# Shaping a minibinder against a NusG-like domain

The starting design is an 83-residue helical minibinder that lies with its first and third helices against the strands and loops of its target, a NusG-like N-terminal domain-containing protein from Alphaproteobacteria.

Target sequence: MVVSSDTSKWYVVHCHSGFEKKVADAIMDEAKKVELEDFINEVSVPTQAVVEVRRGVRVNSEKKFFPGYVLVKMVMNDDTWHLVRDIPKVSNF

Starting binder: MDPKLSKKQRQEIIRKMENFIRQIERLIKDAERKGEKKKVRKLKRLKRKLKRDLRKFKRGEMSLGNFLGAYMKILKSVIAILQ

Modelled complex:
């Protein structure tokens, strides 16, 4: 069964600074374990990019990011809420 | 449920997004100089979308999570256009 993305929204998860990647990975790993993959669509660590053009070749330079932020696109329900909240190093959700 | 933002945190996000819009404008000028008409069209569309979303965010009509999610999608699209 495919869950419609129309019911999914992006939520901000606050975590301990420096743990963004670990928290993002743990959310997806746990979703797979408890079969909530259909309800947790995407997890992303937001970056602030500096995109410059020199000589027609460009490199995305991710010089800054939002410390302690992880974005989760998911359907909010009791199961998904508890999954995210219980991930180690999540401080606020 | 997105966490509450201080006024200072909100303004910092807005400034970062305005800076990104200016970066897109420079990419558009570069693509125009190179005659890359398809890239110009795509970048202009992405710039308009980001400006609209930022306006909604400023008015409180768009949550922080949804705005940042939309921003990340736009960023990925800009990077893909440049490759």

The binder's first helix runs past target Phe66, Gln48, Val51 and Val53. Its third sets Leu64 on target Val12, Leu68 on Tyr69 and Leu71, and Leu75 on Ala49. Binder Asn66 and Tyr71 hydrogen-bond to the target backbone, and Lys76 forms a salt bridge with target Glu42.

All structures and outcomes here are computed predictions, with nothing measured in a laboratory. Each variant is built on and compared with the incumbent, the best design so far.

## 1. L82V/Q83N

What does L82V/Q83N do at the binder's C-terminus? The predicted effect is positive, and the variant becomes the incumbent. Leu82 only grazed target Val51, whereas Val82 rests on Val59, and Asn83 comes lightly against target residues 57–59. Binder Leu27 gains Val57 and Val59, suggesting that a trimmer tip fits this stretch.

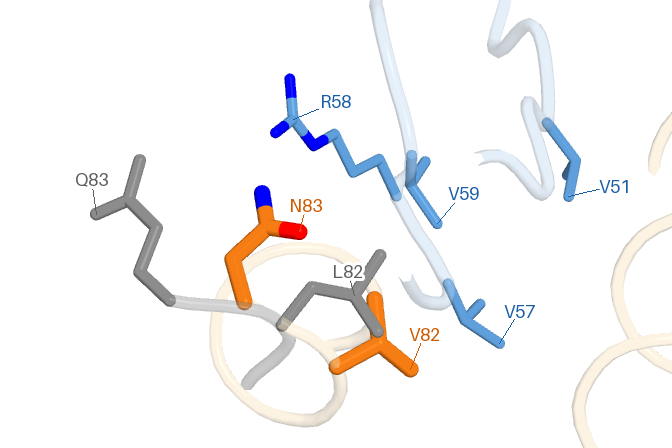
L82V/Q83N beside target Val51 and Val57–Val59, with old side chains gray, new ones orange and target residues blue. These views use one predicted model apiece and draw its polar contacts as dashes; the discussion ignores those that don't recur across predictions.

## 2. K34R/N66I

How does K34R/N66I fare? Its predicted effect is strongly negative, leaving no reliable placement. Lys34 only brushed target Val57, but Asn66 hydrogen-bonded to the backbone of target Trp10. An isoleucine side chain cannot do that, making it the likelier cause.

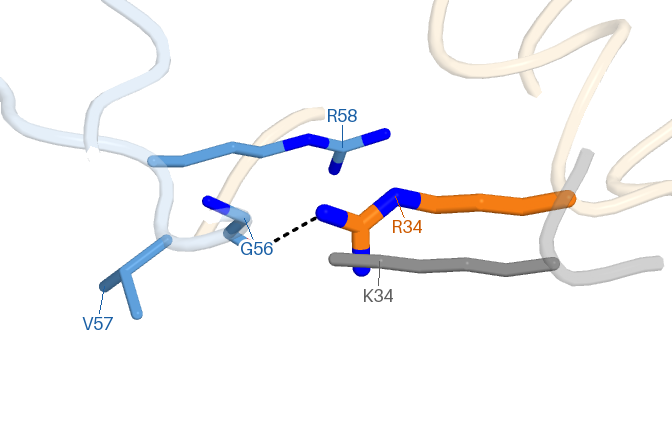
K34R near target Gly56, Val57 and Arg58.

## 3. L64F/L75F

What follows from the aromatic replacements L64F/L75F? A large negative effect is predicted, and the binder's position becomes uncertain. The leucines lay on target Val12 and Ala49, respectively, where a rigid ring may not fit.

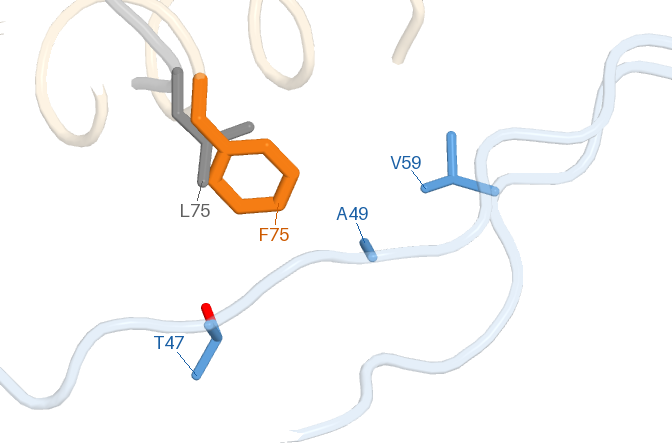
L75F near target Thr47, Ala49 and Val59.

## 4. M62I/A70G

What comes of M62I/A70G? The predicted effect is strongly positive, giving a new incumbent. Neither position touches the target consistently, before or after. Yet binder Glu12 gains target Phe66, while Ile13 and Leu68 gain Phe65. The helices may settle differently, though neither replacement can be credited alone.

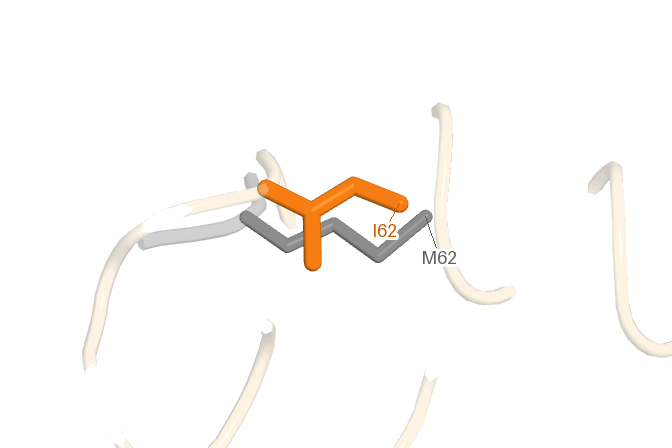
M62I, with no target residue close enough to draw.

## 5. K4R/G69L

How does K4R/G69L compare? The predicted effect is heavily negative, with no dependable pose. Lys4 had no lasting contact, while Gly69 sat just against target Trp10 and Leu71. Leucine probably demands room that is not there.

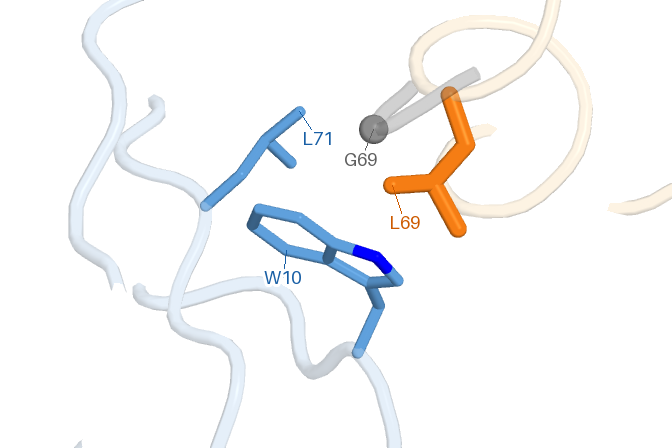
G69L beside target Trp10 and Leu71.

## 6. K16M/Y71I

What happens with K16M/Y71I? The predicted effect is strongly negative, and the binder sits differently. Tyr71 touched target Phe65 and hydrogen-bonded to the Thr47 backbone; Ile71, lacking both ring and hydroxyl, holds neither. Position 16 trades target Phe65 for Val12 and Tyr69, keeping Phe66.

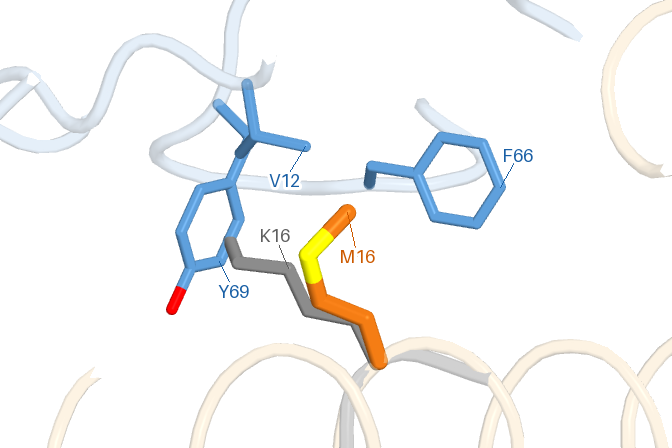
K16M near target Val12, Phe66 and Tyr69, with the old binder laid onto the new pose.

## 7. P3R/Q23N

Where does P3R/Q23N lead? To a negative predicted effect. Arg3 gives up proline's contact with target Val12. Asn23 still touches target Val51 but loses glutamine's hydrogen bond to the Ala49 backbone, perhaps through shorter reach. First-helix contacts with target Phe65 and Phe66 also fall away.

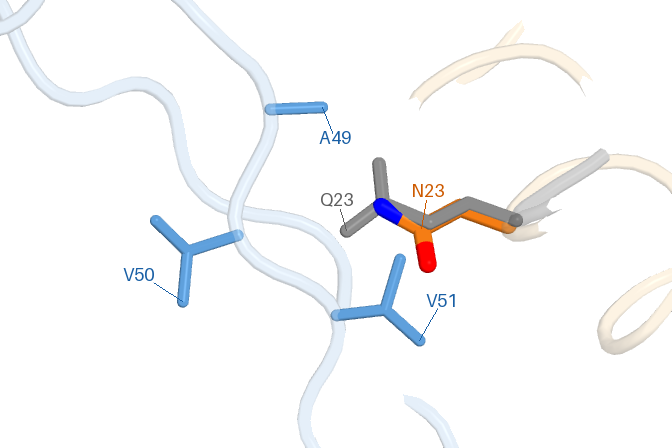
Q23N beside target Ala49, Val50 and Val51.

## 8. N66I/L75H

What is the result of N66I/L75H? The predicted effect is sharply negative, and no pose is convincing. The side-chain bond to target Trp10 is again ruled out, and a polar ring replaces the leucine on target Ala49 and Ser61. Either could be responsible.

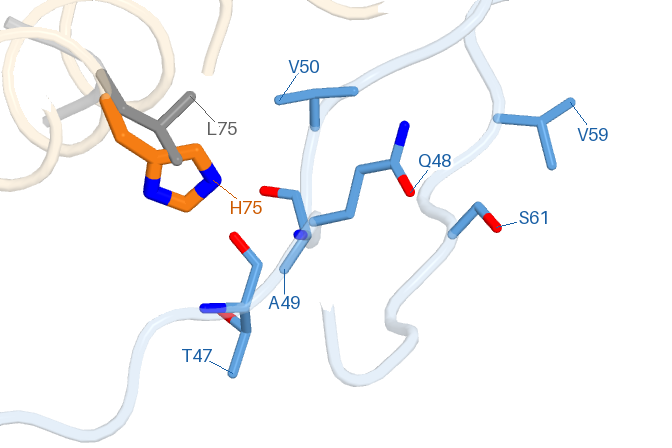
L75H near target Thr47, Ala49 and Ser61.

## 9. Q9E/K76R

What does Q9E/K76R bring? A positive effect is predicted, and this variant takes over as incumbent. Glu9 leans on target Phe66, which glutamine only skimmed. Arg76 keeps the salt bridge to target Glu42, possibly helped by its broader charged group, and binder Met72 gains target Thr47.

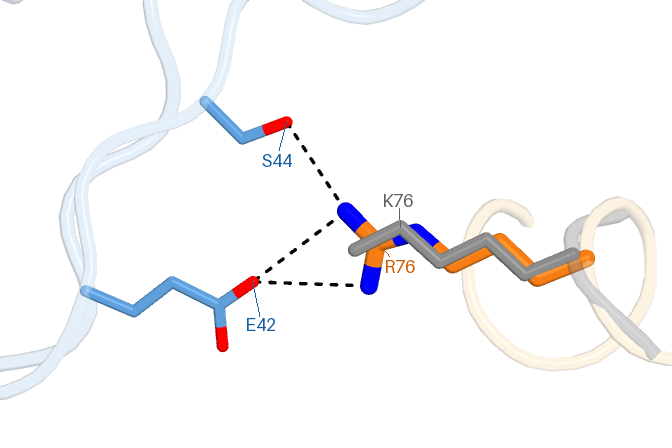
K76R beside target Glu42 and Ser44.

## 10. L5F/N83Q

How do the chain ends respond to L5F/N83Q? The predicted effect is negative. Asn83 by now touches target Arg58 and hydrogen-bonds to the Val59 backbone; the longer glutamine does neither. Phe5 loses leucine's faint contact with target Tyr69, and binder Asp2 releases target Val12.

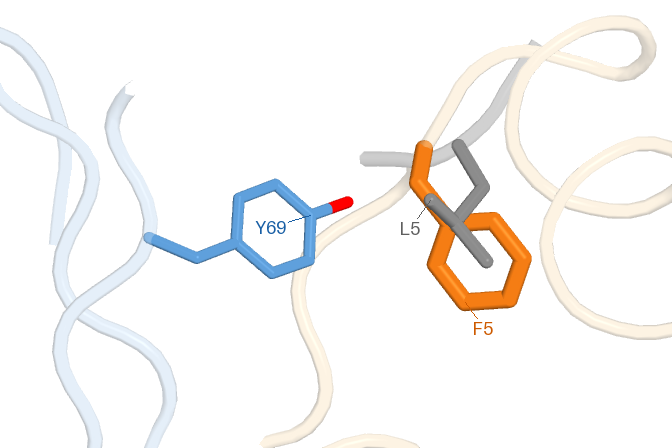
L5F near target Tyr69.

## 11. R76K/N83Q

What about restoring two starting residues with R76K/N83Q? The predicted effect is strongly negative. Gln83 again loses target Arg58 and Val59, and Lys76 fails to hold target Glu42. Lysine made that bridge in earlier designs, so its loss probably depends on the surrounding fit.

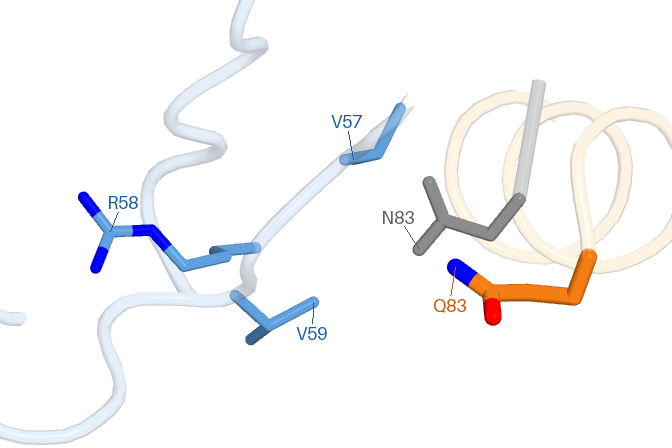
N83Q beside target Val57, Arg58 and Val59.

## 12. F20Y/L64I

How do the conservative replacements F20Y/L64I perform? Their predicted effect is negative and large. Phe20 rested on target Ala49, which tyrosine hardly reaches; its hydroxyl may be awkward there. Ile64 retains target Val12, but binder Asp2 loses its hold on that residue.

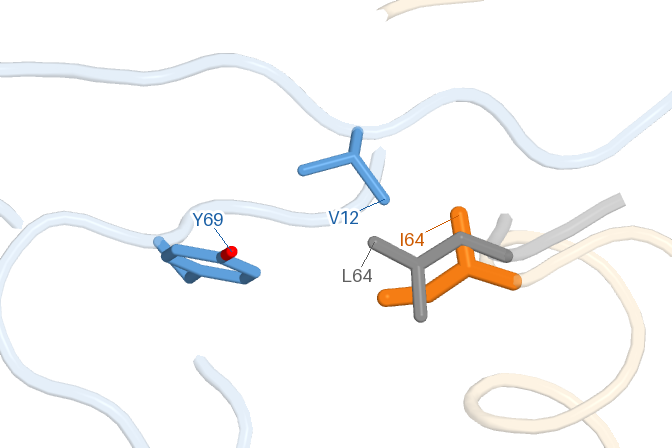
L64I near target Val12 and Tyr69.

## 13. I79L/N83D

What does I79L/N83D change? The predicted effect is strongly negative. Both positions lose target Val59, as does binder Leu27. Leucine branches differently from isoleucine, and aspartate lacks asparagine's side-chain hydrogen-bond donor. Its negative charge finds no steady partner in target Arg58.

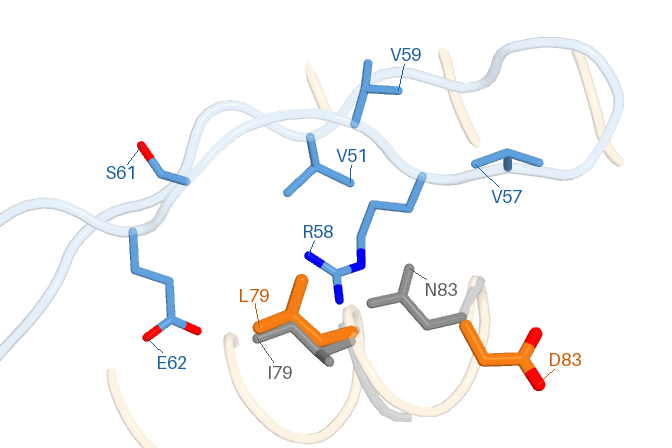
I79L/N83D near target Val57, Arg58, Val59 and Ser61.

## 14. F20Y/Y71A

What is the outcome of F20Y/Y71A? A large negative effect is predicted, without a trustworthy pose. Tyrosine again replaces the phenylalanine on target Ala49, while alanine removes the ring that met target Thr47 and Phe65. Losing that ring and its hydroxyl plausibly adds to the damage.

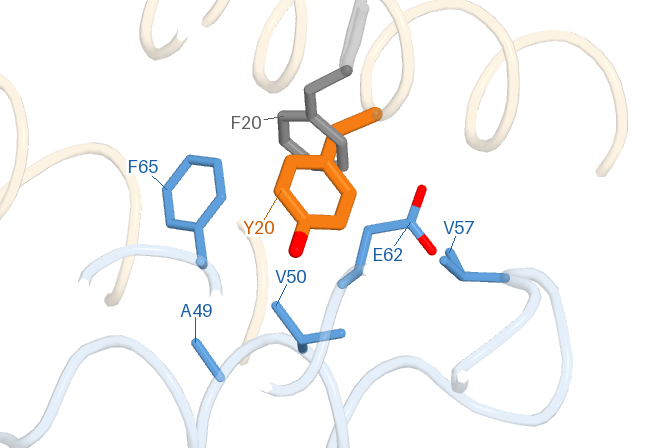
F20Y near target Ala49, Glu62 and Phe65.

## 15. K16L/Q23F

How does the more hydrophobic K16L/Q23F do? The predicted effect is heavily negative. Leu16 still touches target Phe65 but cannot supply lysine's hydrogen bond to its backbone. Phe23 loses glutamine's contact with target Val51, and binder Leu27 and Ile79 leave target Val59.

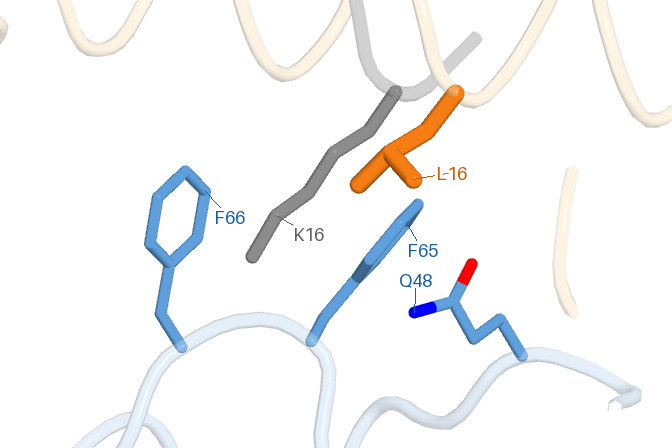
K16L beside target Gln48, Phe65 and Phe66.

## 16. D30T/L75Y

What results from D30T/L75Y? The predicted effect is strongly negative. Thr30 drops a marginal contact with target Val57. Tyr75 keeps target Ala49 and hydrogen-bonds to Glu62, but surrenders Gln48 and Ser61. First-helix contacts with target Phe65 and Phe66 also go, suggesting that the ring displaces the binder.

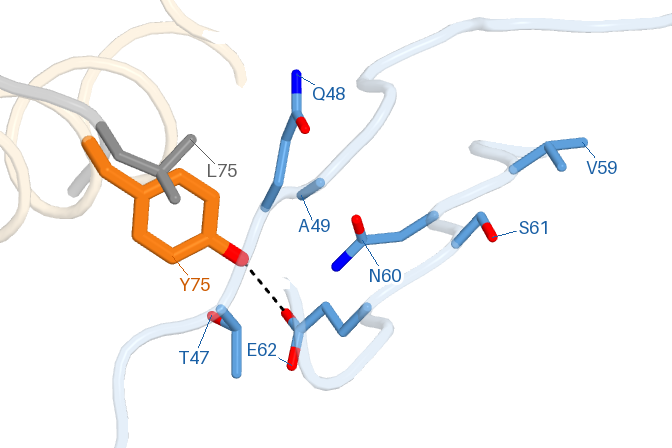
L75Y near target Gln48, Ala49, Ser61 and Glu62.

## 17. L68K/G69D

What do the charges of L68K/G69D do? Their predicted effect is sharply negative, with no credible placement. Leu68 nestled against target Phe65, Tyr69 and Leu71, with Gly69 close to Trp10. Burying charges on this largely nonpolar surface is probably costly.

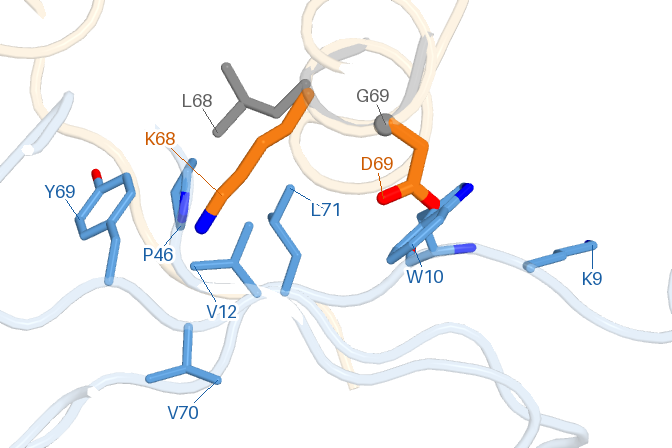
L68K/G69D near target Trp10, Tyr69 and Leu71, with the variant laid onto the earlier design's pose.

## 18. K16R/L75S

Where does K16R/L75S stand? The predicted effect is strongly negative. Arg16 keeps the charge and the contact with target Phe65, but not the backbone hydrogen bond. Ser75 scarcely reaches target Ala49 and loses Gln48 and Ser61, so it seems too small for leucine's space.

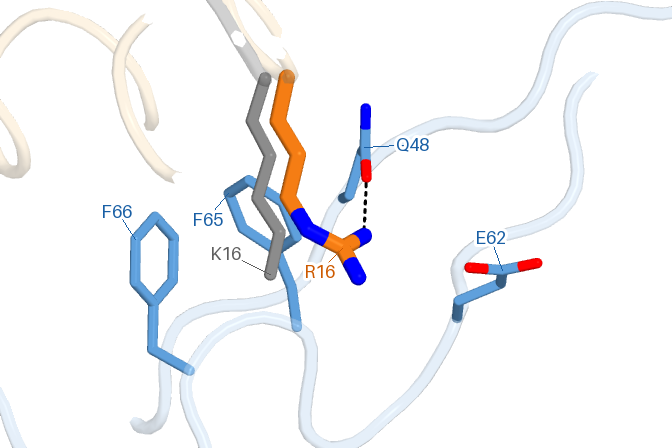
K16R beside target Glu62, Phe65 and Phe66.

## 19. Q23L/L68M

How does Q23L/L68M turn out? Its predicted effect is negative. Leu23 keeps target Val51, and Met68 keeps Phe65 and Leu71 but loses Tyr69. Binder Phe20 and Leu75 both leave target Ala49, hinting at a shifted fit.

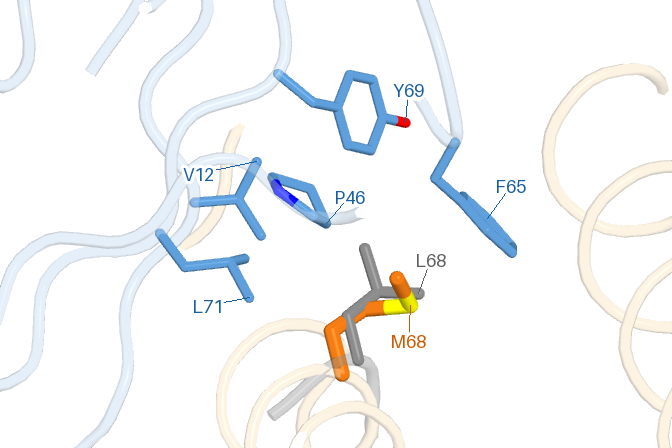
L68M near target Phe65, Tyr69 and Leu71.

## What this target wants

The best design is variant 9, carrying L82V/Q83N, M62I/A70G and Q9E/K76R. It is predicted to be far better than the start, with a confidently modelled interface.

Final binder: MDPKLSKKERQEIIRKMENFIRQIERLIKDAERKGEKKKVRKLKRLKRKLKRDLRKFKRGEISLGNFLGGYMKILRSVIAIVN

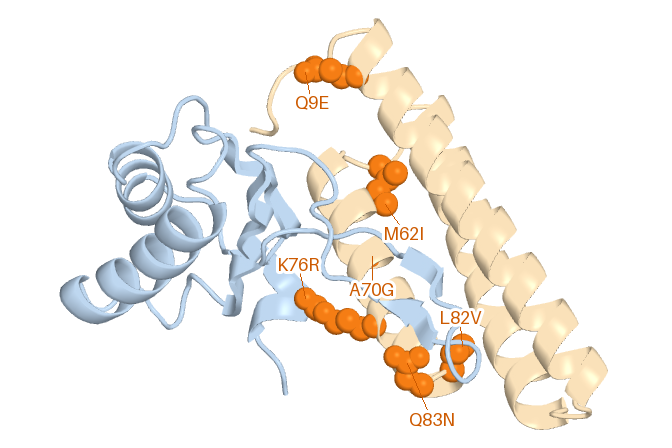
The final complex, with the target pale blue, the binder pale orange and side chains that differ from the start as orange spheres.

Because replacements came in pairs, preferences at single positions are inferences. The predictions favor closely fitted nonpolar side chains on the binder: Leu68 against target Phe65, Tyr69 and Leu71; Leu75 and Phe20 on Ala49; Pro3 and Leu64 on Val12; and Leu27, Ile79 and Val82 on Val59. They also favor a first helix that lies against target Phe65 and Phe66, seen with Ile62 and Gly70 away from the interface.

Among polar residues, they favor those that reach the target backbone: binder Asp2 to Val12, Lys16 to Phe65, Asn66 to Trp10, Tyr71 to Thr47 and Asn83 to Val59. Binder Arg76 supplies the charge opposite target Glu42, and Gln23 sits on target Val51.

The predictions argue against anything larger than glycine at binder position 69, charge at 68, rings or serine at 75, tyrosine at 20, and giving up those backbone hydrogen bonds.